Biochemist: The site on this target, an archaeal arsenate reductase (glutaredoxin), centres on a helical glutamate ringed by side chains from a nanobody. What are the sequences?

Target: MPRLYHNPSCSKSQQTITFLTEKNASFTEVRYLETPPSVSELLSLISRLKTPLPTLIRTGEDDFHRSGVSVNELHDPQVVANLINEFPILLQRPIYDDGEVAVIGRPPEDIFSYYSSSNE

Starting nanobody: DVQLQASGGGSVQAGGSLRLSCVASQNIDNFFSMGWYRQVPGSQRERVALIRKENTNYAGSVEGRFTISRDNAKNSIYLQMNNLKPEDSAVYYCRANLNGSYWGQGTQVTVSS

The two are predicted to dock like this:
């Protein structure tokens, strides 16, 4: 079952849900601020990510600056997974993960294009 | 596989000080981070302080009054709590982050007016 990692108050999350609903797609919502992903779940997500690993981290957040993690450490999957588990606010969103590929919806059209090409 | 032993809780008057200790069963350099959390009955466990290498992070309510530190030779972290207030009363938990959370058994801190 595909998973959508999102914050429901985010406009890009709402656009992505609207798109998937119009396509009659089946997916599980993961509201990661309410139910933070485990380190092992995050490592699995990272293994399917096709963009550079640092793009998974919202480096503009205060919690990143206070974490003691430097930007050059963000290429280490273990560091990134632990960082998001400790500070879930740092997870970039939305993320569509169908178990083969994880796509960050920034812009949301990246998810739309992936979904359409994978389900045609 | 990760055992954490917290100690140093007790009862003090408002304005007093306490020092919490947490000893890990392994080299604390192996952990991503360590920290202190606290919980009052009926509430979620809240983060009080984190330490990663030399970087520290504090909850706003304790900043300037509490200091987290580590001693790698003793596999330990500490929480120095100064100018304690009744609202600091809670069970305090030590946490280690290795591949997820490992928790010590809480230590009670009670601050009376």
């Amino acid at each position: 079952m595909p998973r959508l990692y999102h914050n429901p108050s985010c406009s890009k999350s709402q656009q992505t849900i609207t798109f998937l609903t119009e396509k009659n797609a089946s997916f599980t919502e993961v509201r990661y601020l309410e139910t933070p992903p485990s380190v092992s779940e995050l490592l699995s997500l990272i293994s399917r990510l096709k963009t550079p690993l640092p793009t998974l981290i919202r480096t503009g957040e205060d919690d990143f600056h206070r974490s003691g993690v430097s930007v050059n450490e963000l290429h280490d999957p273990q560091v990134v997974a632990n960082l998001i588990n400790e500070f879930p606010i740092l997870l970039q969103r939305p993320i569509y993960d169908d178990g083969e590929v994880a796509v960050i919806g920034r812009p949301p059209e990246d998810i739309f294009s992936y979904y359409s090409s994978s389900n045609e | 596989d990760v055992q954490l032993q917290a100690s140093g809780g007790g009862s003090v008057q408002a304005g007093g000080s306490l020092r919490l200790s947490c000893v890990a069963s392994q080299n604390i350099d192996n952990f991503f981070s360590m920290g202190w959390y606290r919980q009052v009955p009926g509430s979620q466990r809240e983060r009080v302080a984190l330490i990663r290498k030399e970087n520290t992070n504090y909850a706003g309510s304790v900043e300037g009054r509490f200091t987290i530190s580590r001693d790698n030779a003793k596999n330990s972290i500490y929480l120095q709590m100064n100018n304690l207030k009744p609202e600091d009363s809670a069970v305090y938990y030590c946490r280690a982050n290795l591949n997820g959370s490992y928790w010590g058994q809480g230590t009670q801190v009670t601050v009376s007016s």

Structural biologist: That is the target's Glu86. Numbering runs sequentially along each chain, without an antibody scheme. Every structure and effect we discuss is computed rather than measured.

Biochemist: In the first trial, binder Phe32 in CDR1 rests against target Val69, Val79, Asn82, Leu83 and Glu86. Does Phe32Asn compromise predicted recognition?

Structural biologist: Yes, severely. No reliable binding arrangement emerges. A small polar amide is probably a poor substitute for a ring covering this largely hydrophobic patch.

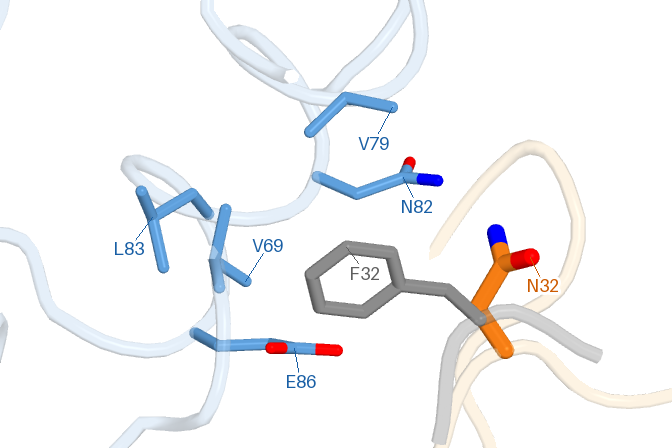
Phe32Asn near target Val69, Val79, Asn82, Leu83 and Glu86, with the old side chain gray, the new one orange and target residues blue. Only one of the repeated predictions is pictured each time, with dashes for its possible hydrogen bonds; the text follows the consensus of the predictions, so the two can differ.

Biochemist: Describe the change in predicted affinity from Phe32Leu, at that same patch.

Structural biologist: It falls sharply. Leucine meets target Gln78, Val79 and Asn82 but misses Val69, Leu83 and Glu86. Binder Arg52 and Arg95 also lose polar contacts, although others appear elsewhere. Hydrophobicity alone seems insufficient without the ring's breadth.

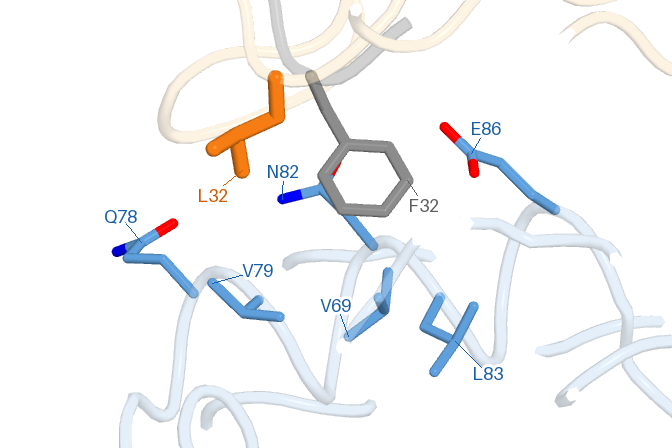
Phe32Leu with target Val69, Gln78, Val79, Asn82, Leu83 and Glu86.

Biochemist: Binder Arg95 in CDR3 forms a salt bridge with target Glu86. Should Arg95Ser be considered a predicted gain-of-binding variant?

Structural biologist: No, it is about neutral. Serine makes no lasting contact, but binder Asn97 settles against Glu86 and Ser101 hydrogen-bonds to target Asn85, which may compensate. The starting design remains the running best.

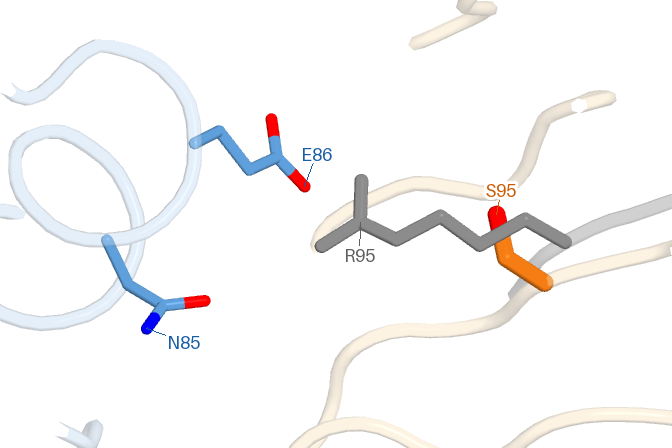
Arg95Ser beside target Asn85 and Glu86.

Biochemist: Next is Phe32Leu/Lys53Ile/Tyr58Arg/Arg95Ser. Besides the Phe32 and Arg95 contacts, it touches CDR2, where Lys53 pairs with target Glu73 and Tyr58 grazes target Arg66. Should I expect a boost in modelled binding?

Structural biologist: No, expect a steep decline, with no dependable pose. Phe32Leu is very damaging alone and could suffice, but the other mutations' contributions cannot be separated here.

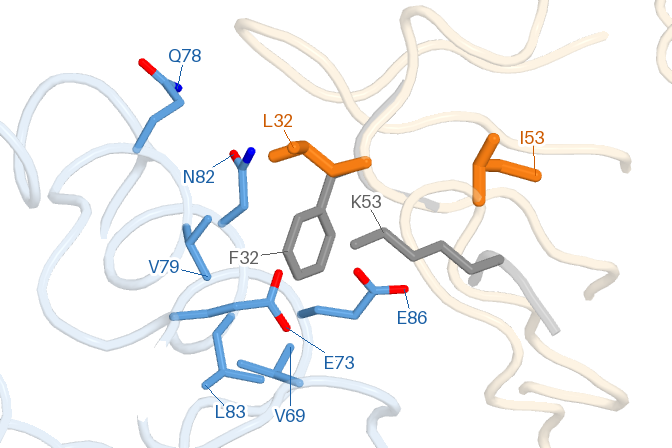
Phe32Leu and Lys53Ile, overlaid on the earlier design's pose, with target Val69, Glu73, Val79, Leu83 and Glu86.

Biochemist: Binder Arg52 in CDR2 hydrogen-bonds to the backbone of target Gly68, lies against Val69 and forms a salt bridge with Glu73. What happens to predicted binding with Arg52Tyr?

Structural biologist: It deteriorates greatly. Tyrosine contacts Gly68 and Val69 and hydrogen-bonds to Glu73, but the charge pairing and backbone bond are gone, and binder Phe32 slips off Val69 and Glu86. A neutral hydroxyl apparently cannot replace arginine's hold on this loop.

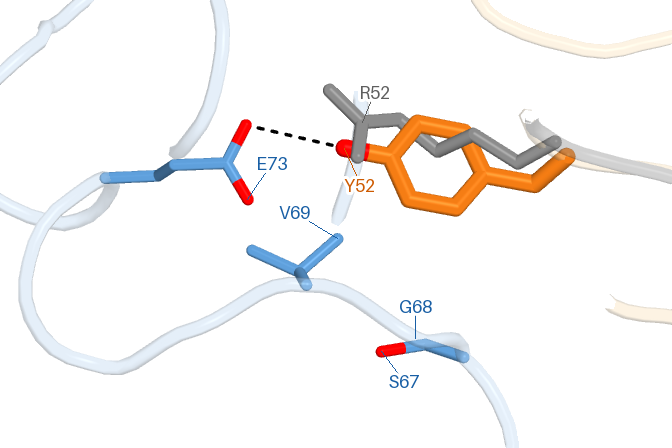
Arg52Tyr with target Ser67, Gly68, Val69 and Glu73.

Biochemist: Binder Thr56, also in CDR2, only brushes target Arg66. How does Thr56Phe change predicted affinity?

Structural biologist: It leaves it about the same. The ring finds no stable partner, probably because it sits outside the interface, though binder Asn55 gains a hydrogen bond to the backbone of target Gly68.

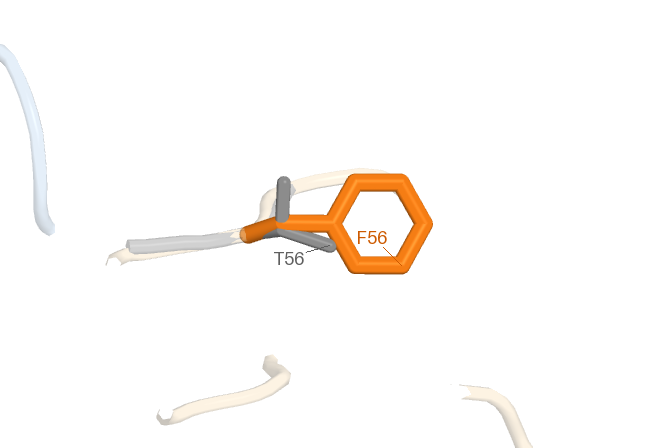
Thr56Phe, with no target residue close enough to draw.

Biochemist: Lys53Glu reverses the binder charge paired with target Glu73. Does that compromise predicted recognition?

Structural biologist: No, it is essentially unaffected. The glutamate has no persistent target contact. The lysine's bridge may be worth little while binder Arg52 also engages Glu73. We still keep the starting design.

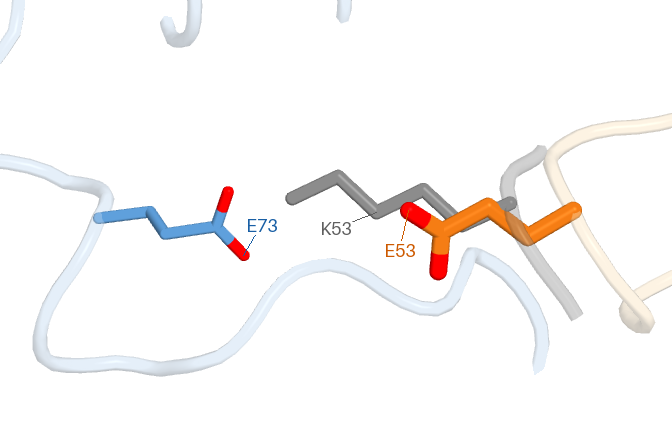
Lys53Glu near target Glu73.

Biochemist: Binder Leu50 in CDR2 nestles against target Glu86 and Phe87. Describe the change in predicted affinity from Leu50Glu.

Structural biologist: It drops a long way. The new carboxylate sits close to Glu86, and framework Arg47 of the binder loses its grip on the Glu86 backbone and Phe87. Repulsion and lost hydrophobic packing probably outweigh the new contacts made by binder Asn99.

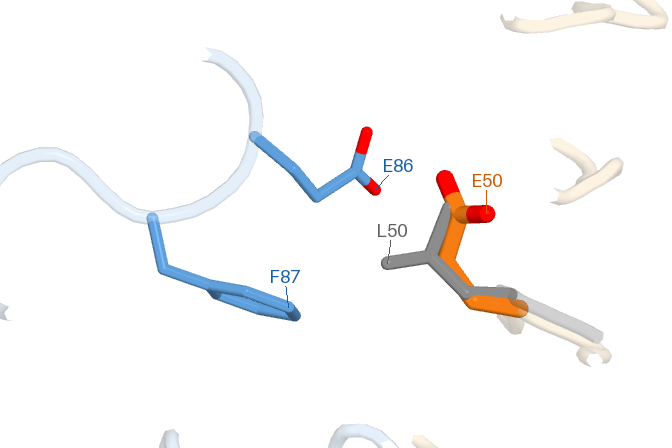
Leu50Glu beside target Glu86 and Phe87.

Biochemist: Binder Asn97 in CDR3 hydrogen-bonds to target Glu86. Is Asn97Leu predicted to be a gain-of-binding variant?

Structural biologist: Yes, it gains binding and becomes the running best. Leucine fits against target Asn82 and Glu86. Covering their side chains may be worth more than the hydrogen bond, even though binder Lys53 and Arg95 lose their salt bridges and Phe32 loses touch with Leu83.

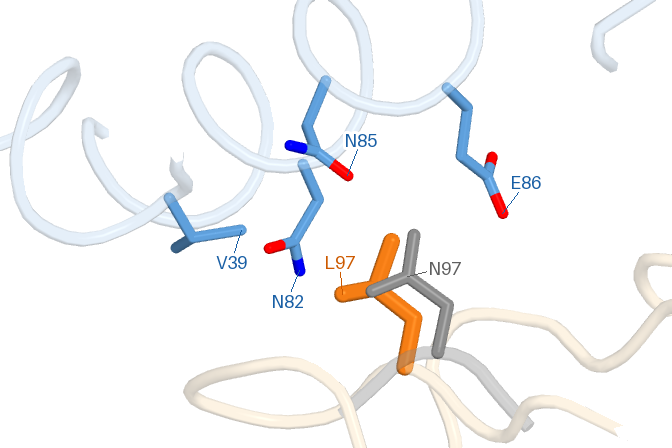
Asn97Leu with target Val39, Asn82, Asn85 and Glu86.

Biochemist: With Leu97 in place, binder Arg52 still holds target Gly68, Val69 and Glu73. Should I expect Arg52Phe to boost modelled binding?

Structural biologist: No, expect a large decline. The ring lies against target Arg66, Ser67 and Phe87 instead, and binder Phe32 trades Val79 for Leu83. As with tyrosine, the likely cost is losing the arginine that ties down Gly68 and Glu73.

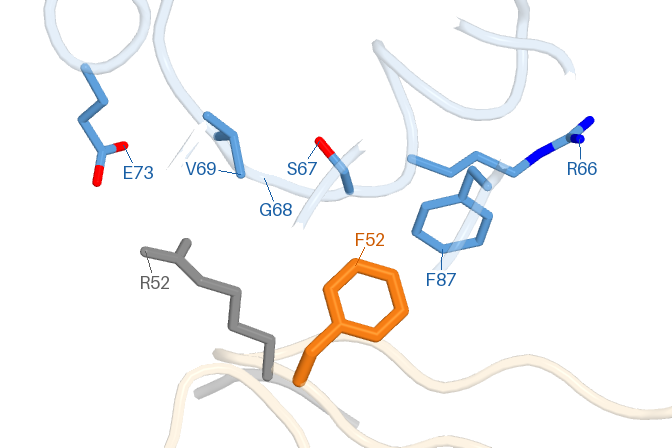
Arg52Phe with target Arg66, Ser67, Gly68, Val69, Glu73 and Phe87.

Biochemist: In the running best, binder Phe32 covers target Val69, Val79, Asn82 and Glu86. What happens to predicted binding with Phe32Arg?

Structural biologist: It deteriorates drastically, leaving no trustworthy pose. Arginine has the length, but burying its charge among valines is probably costly. Like asparagine and leucine, it lacks the broad aromatic face.

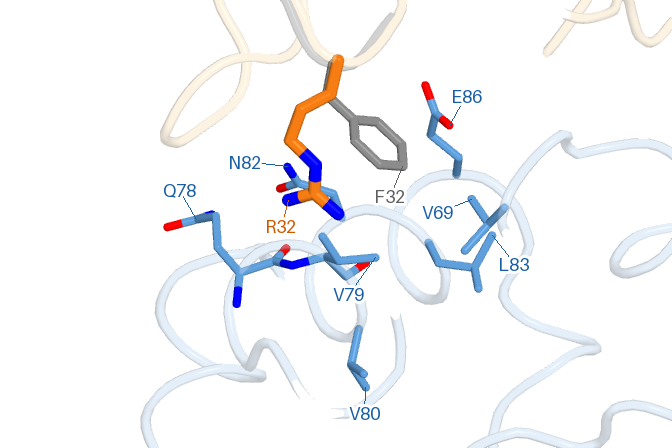
Phe32Arg, overlaid on the earlier design's pose, with target Val69, Val79, Asn82, Leu83 and Glu86.

Biochemist: Binder Leu98 in CDR3 uses its backbone to hydrogen-bond to target Asn82. How does Leu98Arg change predicted affinity?

Structural biologist: It hardly moves it. The backbone bond persists and another forms to target Gln78. The main chain seems to do the work here, making the side chain less important. Leu98 stays.

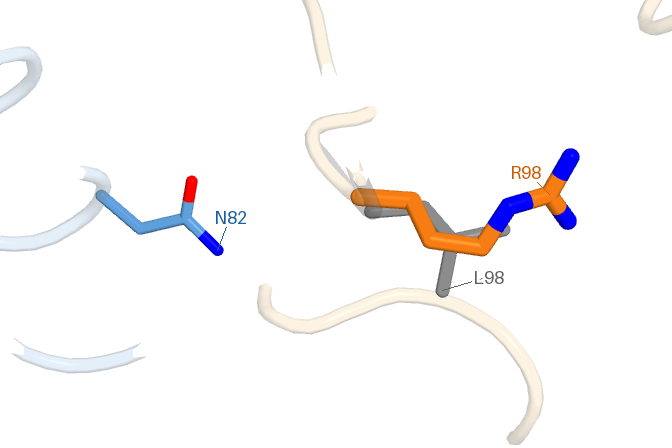
Leu98Arg beside target Asn82.

Biochemist: Binder Asn57 in CDR2 leans on target Phe87. Does Asn57Tyr compromise predicted recognition?

Structural biologist: No, recognition improves, and this is the new running best. Tyrosine reaches target Arg66 as well as Phe87. Binder Asn55 gains hydrogen bonds to the Arg66 and Ser67 backbones, and Arg47 pairs with target Asp63. The larger ring plausibly fills out this edge and steadies its neighbours.

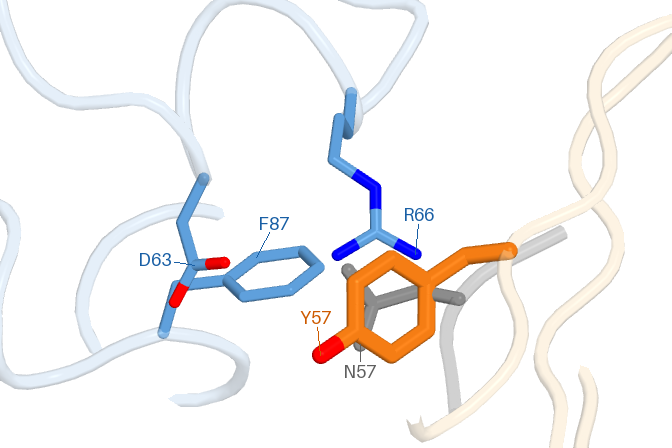
Asn57Tyr with target Asp63, Arg66 and Phe87.

Biochemist: In this design, binder Arg95 again forms a salt bridge with target Glu86, and hydrogen-bonds to Asn85. Describe the change in predicted affinity from Arg95Lys.

Structural biologist: It falls. Lysine keeps the bridge but loses Asn85, and the pairings of binder Arg47 with target Asp63 and binder Glu63 with target Arg66 disappear. Arginine's forked tip may serve both Asn85 and Glu86 better. Since serine is tolerated in the starting design, any such advantage probably depends on the background.

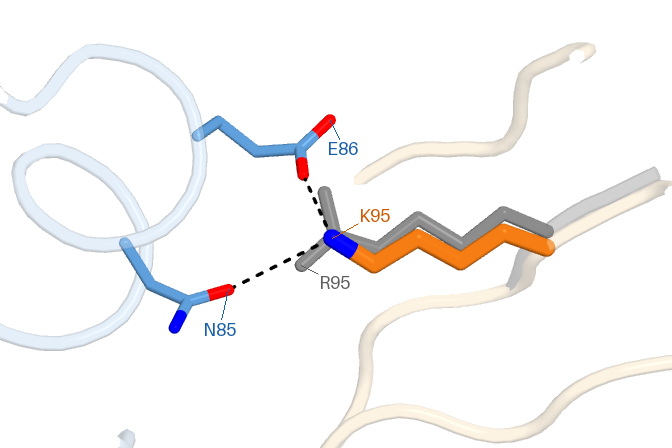
Arg95Lys beside target Asn85 and Glu86.

Biochemist: Now take Arg52Phe/Lys53Arg/Gly100Ser/Ser101Glu. Binder Arg52 holds target Gly68, Val69 and Glu73, while Lys53 only skims Glu73. In CDR3, Gly100 and Ser101 graze target Val39 and Asn85, respectively. Should this be considered a predicted gain-of-binding variant?

Structural biologist: Yes, it gains binding, and the whole set joins the running best. Arg53 takes over the Gly68 backbone bond, the Val69 contact and the Glu73 salt bridge, while Phe52 sits against Ser67, Val69, Leu83 and Phe87. Glu101 contacts target Ser38 and Val39 and hydrogen-bonds to the Val39 backbone and Asn85. Ser100 remains marginal.

The handover may explain why Phe52 is acceptable here yet costly as a single mutation, but no individual change can take the credit.

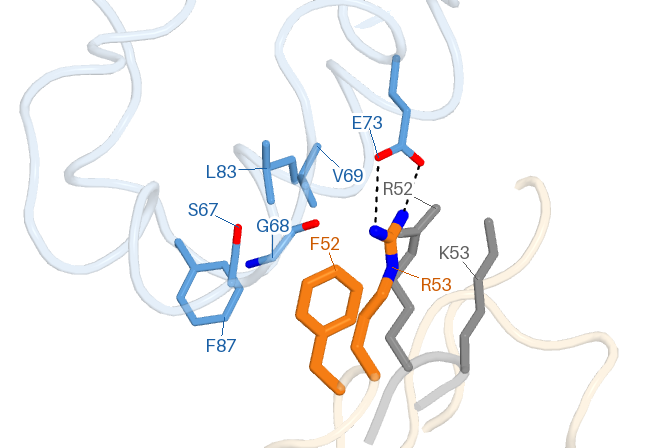
Arg52Phe and Lys53Arg with target Ser67, Gly68, Val69, Glu73, Leu83 and Phe87.

Biochemist: Binder Phe32 now rests on target Val79, Asn82 and Leu83. Ser33 hydrogen-bonds to Glu86, Leu50 touches Glu86 and Phe87, and the Leu98 backbone bonds to Asn82. Should I expect Phe32Gln/Ser33Lys/Leu50Ala/Leu98Gln to boost modelled binding?

Structural biologist: No, expect a severe decline. The complex has no convincing pose. Losing the ring is a likely contributor, given the other replacements at 32, but shrinking Leu50 or crowding Glu86 with a lysine could matter too.

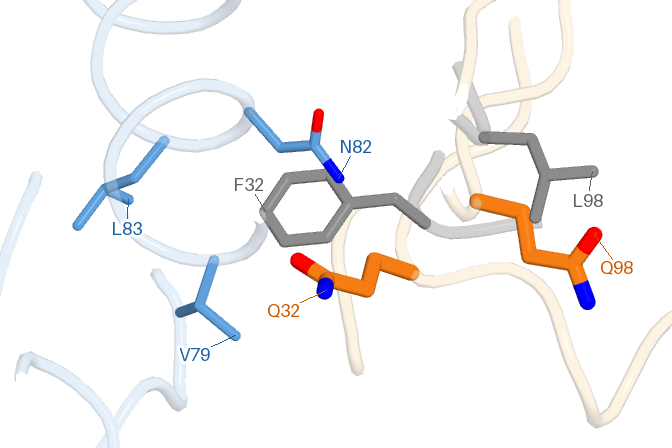
Phe32Gln and Leu98Gln with target Val79, Asn82 and Leu83.

Biochemist: What happens to predicted binding when the binder carries Leu50Ile, at the position touching target Glu86 and Phe87?

Structural biologist: It deteriorates. Isoleucine keeps both contacts, so those alone do not explain it. Elsewhere some contacts form, but binder Phe32 loses Leu83, Arg53 loses its Gly68 bond and Leu97 loses Glu86. Branching nearer the backbone may shift the fit.

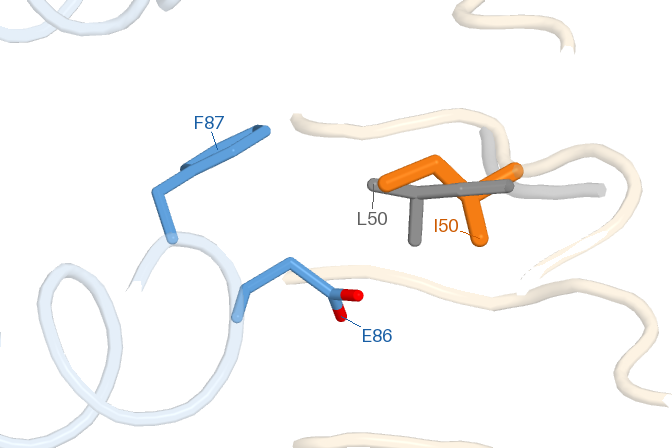
Leu50Ile beside target Glu86 and Phe87.

Biochemist: Which design comes out best overall?

Structural biologist: The one carrying Arg52Phe/Lys53Arg/Asn57Tyr/Asn97Leu/Gly100Ser/Ser101Glu. It is predicted to bind far better than the start, with a confidently modelled interface.

Final nanobody: DVQLQASGGGSVQAGGSLRLSCVASQNIDNFFSMGWYRQVPGSQRERVALIFRENTYYAGSVEGRFTISRDNAKNSIYLQMNNLKPEDSAVYYCRALLNSEYWGQGTQVTVSS

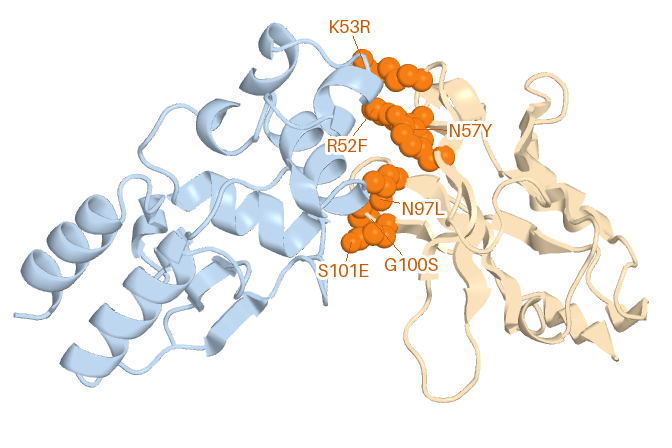
The whole final complex, with the target pale blue, the binder pale orange and side chains that differ from the start as orange spheres.

Biochemist: So what does this target want from a binder?

Structural biologist: The predictions favor an aromatic ring at binder position 32, over target Val79, Asn82 and Leu83. Around target Glu86, they favor binder Ser33, Arg47 and Arg95 as polar partners, with leucines at 50 and 97 for packing. Tyrosine at 57 suits target Phe87.

They also favor an arginine linking the target's Gly68 backbone to Glu73, either from 52, or from 53 with phenylalanine at 52. Binder Glu101 reaches target Val39 and Asn85, though its separate value is unknown. Positions 56 and 98 tolerate the mutations tried.

The things to avoid are replacing Phe32, putting an acid or isoleucine at 50, swapping Arg95 for lysine, and removing Arg52 without another arginine to take over its contacts.